User: A lone phenylalanine stands out among the leucines and valines of this site, on a helix-turn-helix domain protein from Kutzneria.

The target is: MHESRDTESATFGALADPSRRAVLRLLSEHPELTASQIAAGFHHIGRTAVSTHLRILREAGLVQERRQGRFRLYSLRTRPVEEAVTVLSRLVTTHRHQPHHRVEQPIRLTGG

The starting minibinder, with 63 residues, is: MSSREEAILIAAAYDYALSPEKALEALVRIYREGPESEESRRVLRRHIRFLRRFIRFLREEEQ

The predicted pose of the binder on its target:
Amino acid sequence: MHESRDTESATFGALADPSRRAVLRLLSEHPELTASQIAAGFHHIGRTAVSTHLRILREAGLVQERRQGRFRLYSLRTRPVEEAVTVLSRLVTTHRHQPHHRVEQPIRLTGG
Amino acid sequence: MSSREEAILIAAAYDYALSPEKALEALVRIYREGPESEESRRVLRRHIRFLRRFIRFLREEEQ
Repeated sequence: MHESRDTESATFGALADPSRRAVLRLLSEHPELTASQIAAGFHHIGRTAVSTHLRILREAGLVQERRQGRFRLYSLRTRPVEEAVTVLSRLVTTHRHQPHHRVEQPIRLTGG
Repeated sequence: MSSREEAILIAAAYDYALSPEKALEALVRIYREGPESEESRRVLRRHIRFLRRFIRFLREEEQ
């Protein structure tokens, strides 16, 4: 049947929101983060909105949740194979060296 | 590689200030520069195709 098609559609739905894409990017740079730590990376997104994004990403199978004491830790559910990480690292490096940007790629916290 | 793995890879490389269309442009440019290995070329082609499908999805959702 259409299990792969339904999964891809759910994945695309989860990725449709730019804030959710940004959350995934942040999680790619850290092993595990709490919802409060994730929210600290975004000045325009409150903690409640971050929690909603994390729920959607978790339900889509992109993010996993682990409890440690009273904290809930979030991480990427799937880690890319090493060759894909190498290729994507080149993309990030190439983007950072474009003429408009000379600093480390920051978490975009515009309108702080 | 599954759609979930591709999504995580794209998001991991994605500057959240960039649109999906700009990410595609960047990947195509890198692909044209001629990556050193066939594995790198395969990974780039896969992600380019994924992004094209994703962009198509977004445009269909707007209708």

How does the binder meet that ring?

Reply: All structures and binding effects here are computed predictions, not measurements. The ring is target F12, surrounded by F50, R53, F54 and F57 of binder helix 3. Binder helix 1 runs past target L62, L24 and L88. Each mutant is compared with the running best, initially this design.

User: Is L9D with F54Y and F57M a gain or a loss for binding?

Reply: Seemingly a large loss, with no reliable pose predicted. Binder L9 lies against target A84 and L88, and both phenylalanines touch target F12. Putting a charge on a nonpolar patch could be costly, but the three substitutions cannot be separated.

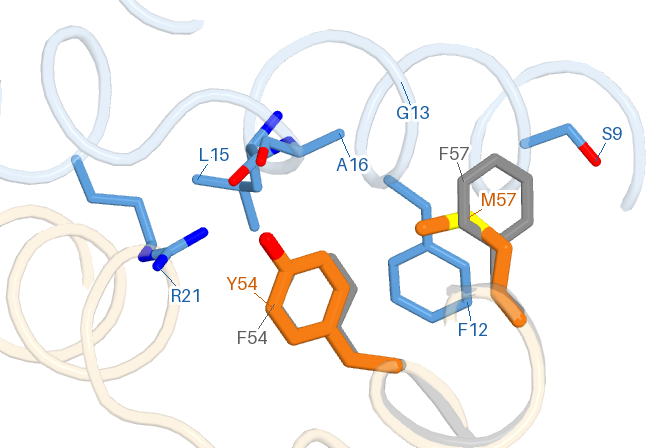
F54Y and F57M on the earlier pose near target F12, L15 and A16, with old side chains gray, new ones orange and target residues blue. In every panel, a dashed line is a polar contact in that particular model; only those that persist from model to model count as bonds in the text.

User: Verdict on E5L, I30L and F50I?

Reply: Detrimental, as modelled, and the pose moves. Binder position 5 loses target T78, while L30 keeps target L91 and adds H95. Binder F50 covers target F12 and L15, but I50 only grazes F12, so losing the broad ring may contribute.

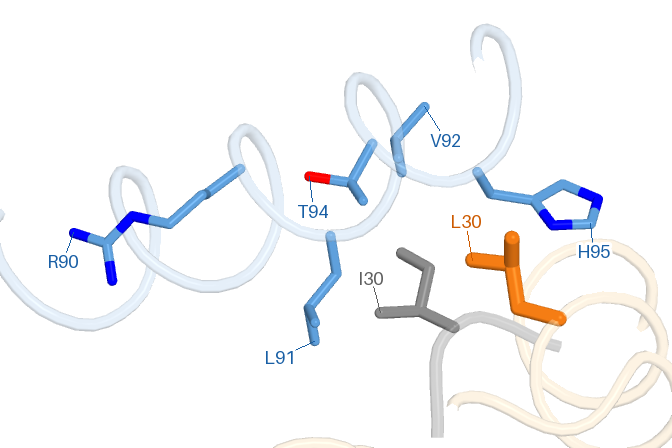
I30L beside target L91 and H95.

User: Is it true that Y16Q, P20I and R29V would leave binding unaffected?

Reply: No, predicted binding drops sharply, leaving no dependable pose. Binder Y16 touches target A22, but P20 and R29 make little or no contact, so the interface offers scant explanation.

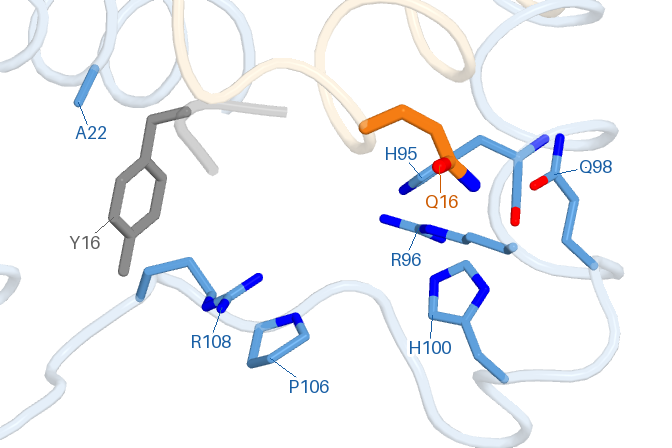
Y16Q on the earlier pose, near target A22 and H95.

User: R53W: keep or toss?

Reply: Toss; predicted binding is far worse, with no trustworthy placement. Binder R53 both rests against target F12 and forms a salt bridge with target E8. Tryptophan offers a nonpolar face but no charge, which suggests that the pairing matters, or that the ring fits badly.

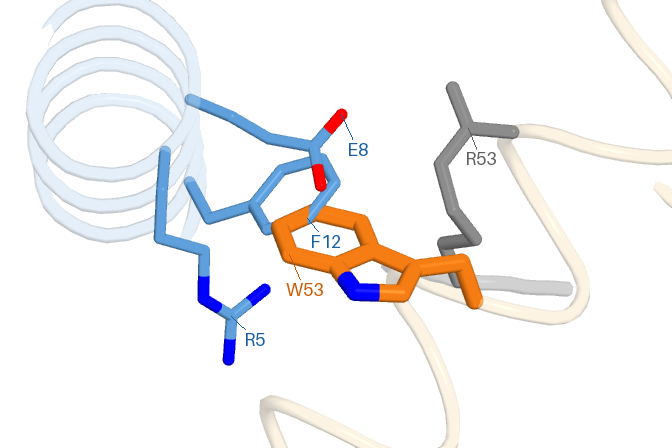
R53W on the earlier pose, beside target E8 and F12.

User: Does the mutant with R4Q, E5Q and V43I gain or lose affinity?

Reply: It gains predicted affinity and becomes the running best, carrying all three forward. Binder Q4 keeps target L62 but gives up arginine's contacts with T7, A60 and G61, and Q5 only brushes target T78. Binder V43 touches target A84 and V87; isoleucine, one carbon larger, also reaches E83 and L88, while neighbouring binder L44 picks up target L91. Fuller nonpolar packing is a plausible reason, though no substitution is tested alone.

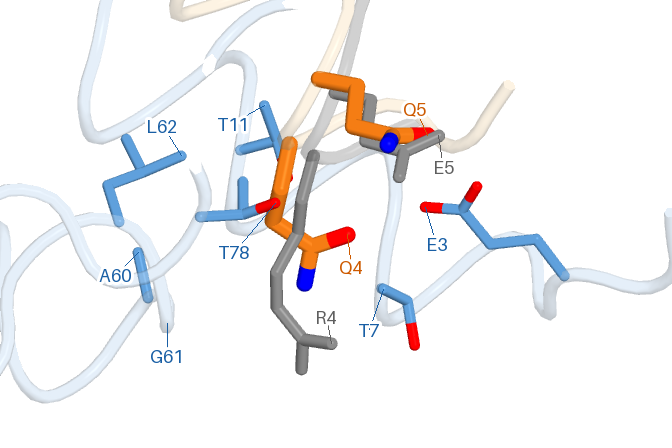
R4Q and E5Q near target T7, L62 and T78.

User: How does F54Q affect recognition of the target?

Reply: Recognition suffers greatly in the prediction, which finds no convincing pose. Binder F54 spans target F12, L15 and A16, all nonpolar. A polar amide probably cannot replace the ring as a cover for that patch.

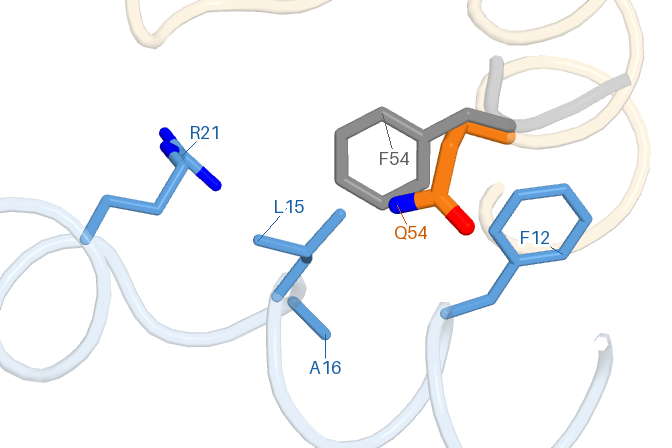
F54Q on the earlier pose, facing target F12, L15 and A16.

User: Would you call E33Y, L44G and F50W a gain or a loss?

Reply: A large predicted loss. Binder position 33 stays clear of the target, and W50 still touches target F12 and L15. Glycine strips away binder L44's contacts with target V87 and L91 and may loosen helix 3. The pose also shifts, and binder S3 loses its hydrogen bonds to target E3 and E8. No one substitution can be singled out.

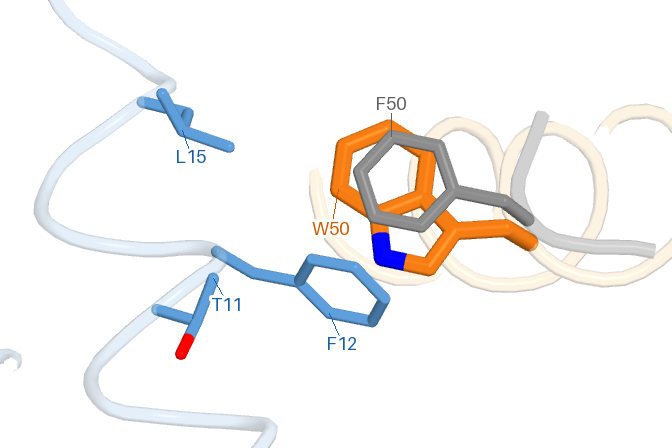
F50W near target F12 and L15, with the old binder laid onto the new pose.

User: Your verdict on M1Y?

Reply: Detrimental, by the prediction. Binder M1 only skims target M1, V81 and A84, while tyrosine settles against V81. That firmer contact does not explain the decline.

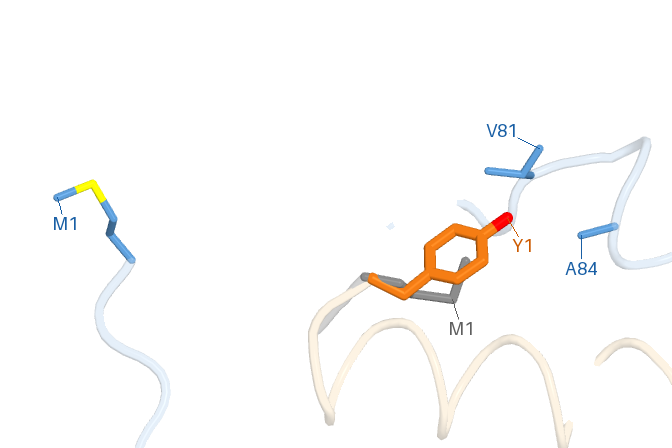
M1Y beside target V81 and A84.

User: Would A11K leave binding unchanged?

Reply: No, computed binding falls steeply and no credible pose remains. Binder A11 sets its methyl group against target L24, near R21 and R25. Lysine is probably too long for that space and brings positive charge toward those arginines.

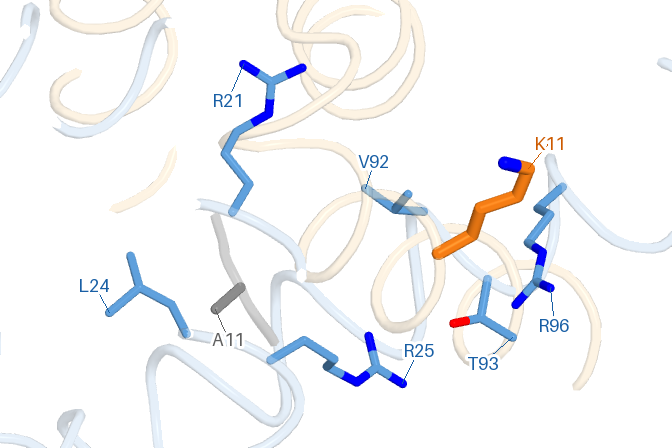
A11K on the earlier pose, near target R21, L24 and R25.

User: Keep or toss A12M, P20G and I30L?

Reply: Toss; binding is predicted to be much worse, without a reliable pose. Binder A12 lightly touches target R25 and V85, I30 meets target L91 and H95, and P20 has no lasting contact. Glycine could make helix 2 floppier, but the cause is unresolved.

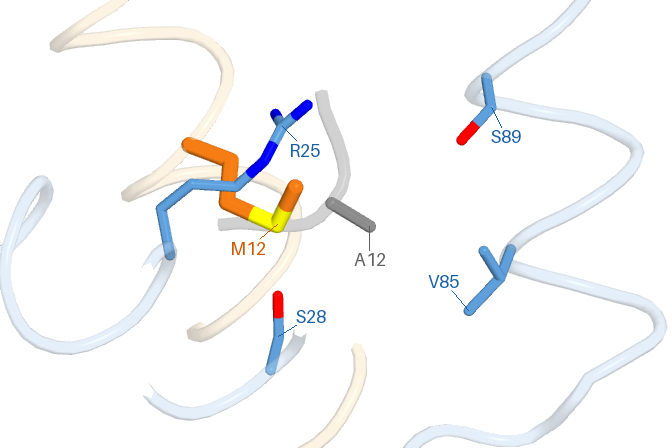
A12M on the earlier pose, near target R25 and V85.

User: Does Q4K gain or lose affinity against the running best?

Reply: It loses a great deal of predicted affinity. Binder position 4 trades target L62 for G61, and neighbouring binder S3 loses its hydrogen bonds to target E3 and E8 and its contact with T11. Glutamine and the original arginine both reach L62, so lysine may seat this end of the helix less well.

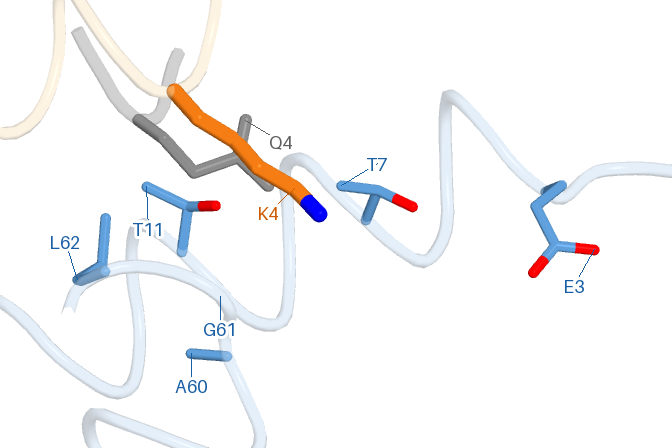
Q4K near target G61 and L62.

User: Help me understand what P35S does to recognition.

Reply: Modelled recognition suffers badly. Neither residue makes a stable target contact from this binder loop, yet the pose moves. Binder D15 gains a salt bridge to target R25, while binder S3 loses target E8 and T11, and binder I43 loses target V87. Proline's rigidity may help position the helices.

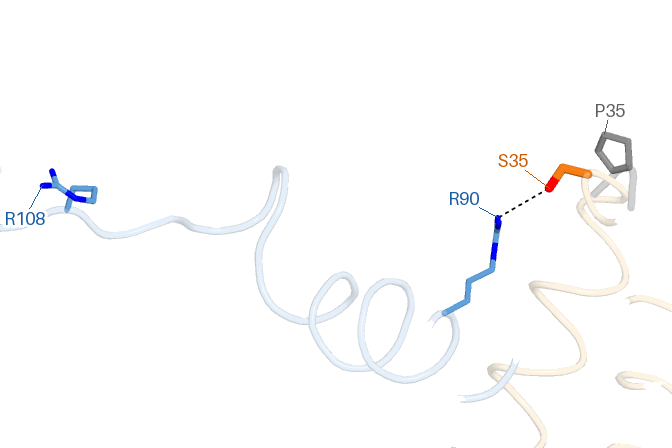
P35S with target R90 and R108.

User: Is M1L a gain or a loss, in your view?

Reply: Seemingly a large loss in computed binding. Leucine gives up methionine's faint contacts and the pose shifts, separating binder S3 from target E3 and binder L44 from target L91, although the D15 salt bridge appears again. Why so marginal a residue matters is unclear.

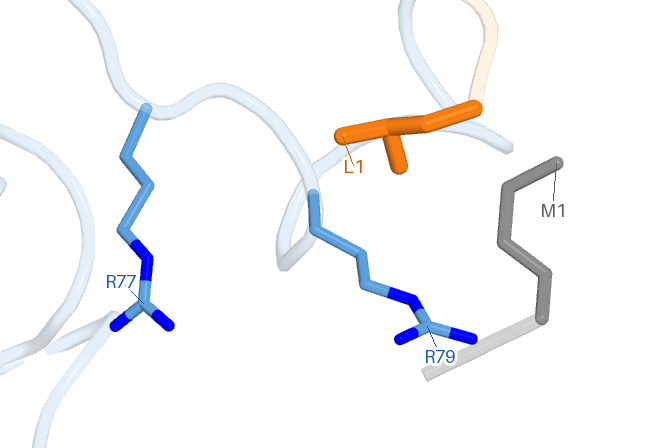
M1L near target R77 and R79, with the old binder laid onto the new pose.

User: And the verdict on I43Y?

Reply: Strongly detrimental, as predicted. Binder I43 nestles among target E83, A84, V87 and L88, whereas tyrosine merely grazes V81. The binder moves, and its F50 loses target L15. The ring seems too bulky for a spot that accepts valine and isoleucine.

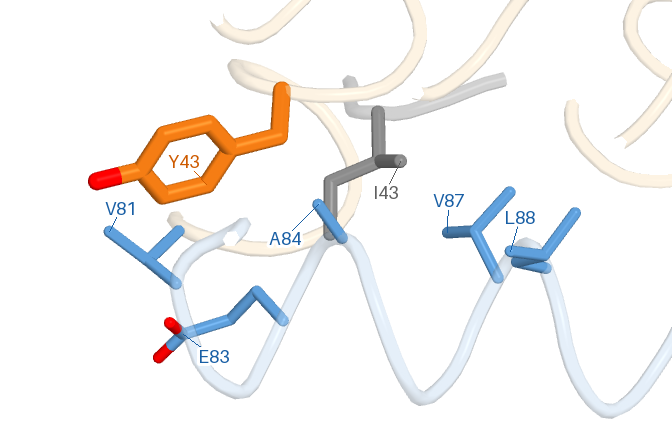
I43Y near target V81, A84, V87 and L88.

User: Is binding indifferent to A11S, Y16R and I30L?

Reply: No, it is expected to drop heavily, and no pose is dependable. Serine brings a hydroxyl to where binder A11 meets target L24. Binder Y16 has no persistent contact in the running best, while I30 lies on target L91 and H95. Added polarity against L24 might hurt, but any of the three could be responsible.

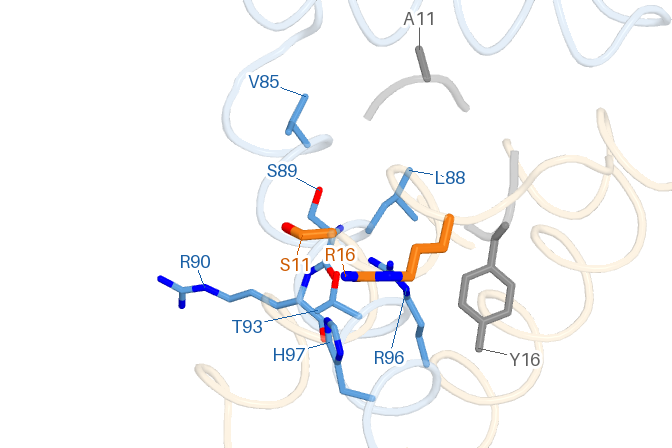
A11S and Y16R on the earlier pose, with target L88, S89 and R96.

User: I43F: keep or toss, binding-wise?

Reply: Toss; predicted binding worsens greatly. Of isoleucine's target partners, phenylalanine retains only A84. The pose shifts and binder S3 loses its hydrogen bonds, though binder D15 pairs with target R25. Since tyrosine fares similarly, the likely problem is ring size and shape, more than the hydroxyl.

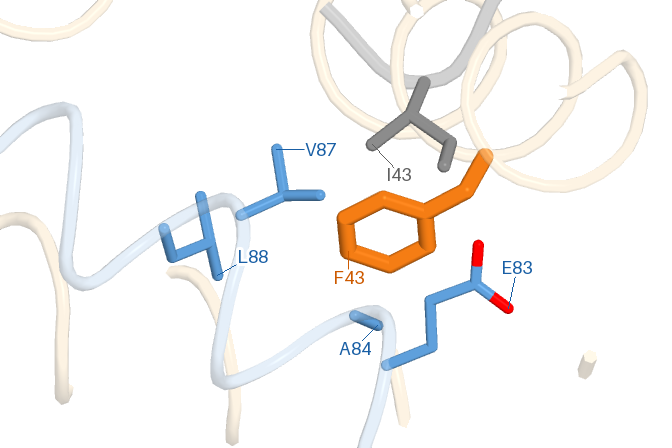
I43F beside target A84, V87 and L88.

User: Explain whether A12R gains or loses affinity.

Reply: It gains predicted affinity and is carried into the running best. Binder A12 hardly reaches target R25 and V85. Arginine lies along target S28 and V85 and forms a salt bridge with E82. Its long stem and charged tip probably both help. Methionine lacks that charge, although its mutant contains other substitutions and is no clean comparison.

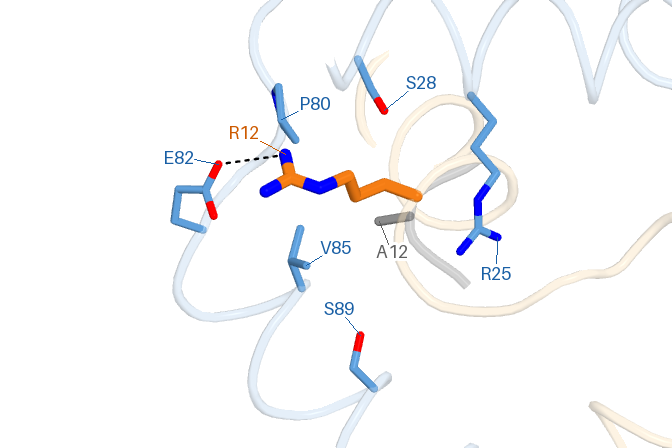
A12R near target S28, E82 and V85.

User: What do A13L, Y14W and F57Y do to recognition?

Reply: Recognition suffers, according to the prediction. Binder position 13 keeps target L88 but loses its backbone hydrogen bond to S89, and position 14 moves from target V92 to R21. Binder Y57 keeps target F12 and G13. Weaker seating along the target's S89 and V92 stretch may contribute.

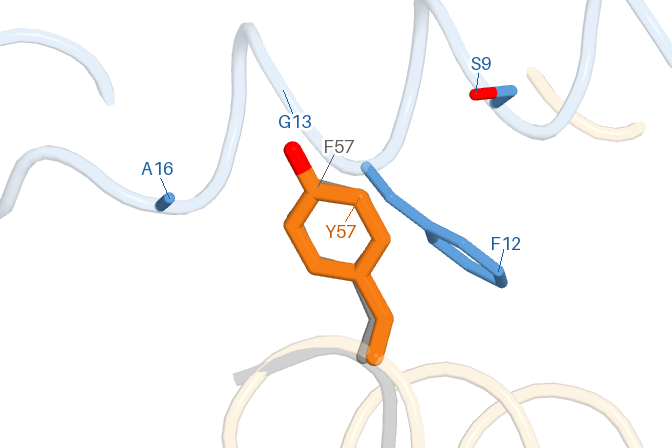
F57Y beside target F12 and G13.

User: Is F57Y alone a gain or a loss?

Reply: A large predicted loss, greater than in the triple mutant. The ring still meets target F12 and G13. Elsewhere, binder M1 loses target V81, and binder E39 moves away from the like-charged target E83. The hydroxyl may be poorly accommodated, but these contacts do not account for so big a drop.

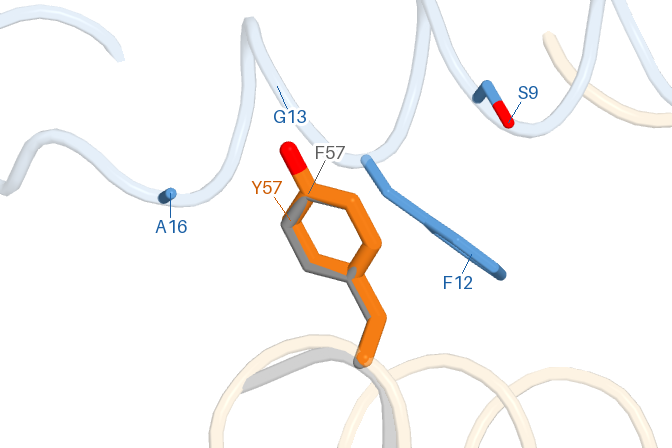
F57Y near target F12 and G13, with the old binder laid onto the new pose.

User: Which design comes out best overall?

Reply: The one carrying R4Q, E5Q, A12R and V43I, whose predicted binding is far better than the start's, with a confidently modelled interface.

Its sequence is: MSSQQEAILIARAYDYALSPEKALEALVRIYREGPESEESRRILRRHIRFLRRFIRFLREEEQ

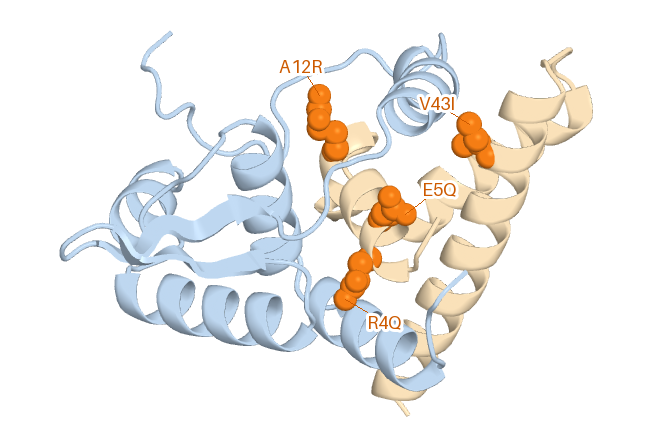
The final complex, with the target pale blue, the binder pale orange and side chains that differ from the start as orange spheres.

User: What does this target want from a binder?

Reply: The predictions favor covering two nonpolar patches, with charge pairs at their edges. Around target F12, L15 and A16, they favor phenylalanines at binder positions 50, 54 and 57, and R53 paired with target E8. Along target A84, V87, L88 and L91, they favor aliphatic side chains: binder L9, I43 and L44. Helix 1 does best with S3 hydrogen bonding to target E3 and E8, Q4 against target L62, a small A11 against target L24, and R12 reaching target E82.

They disfavor aromatic rings at binder position 43, lysine at 4 or 11, tryptophan at 53, glutamine at 54 and tyrosine at 57. They also favor leaving binder M1 and P35 alone, even though neither makes much contact with the target.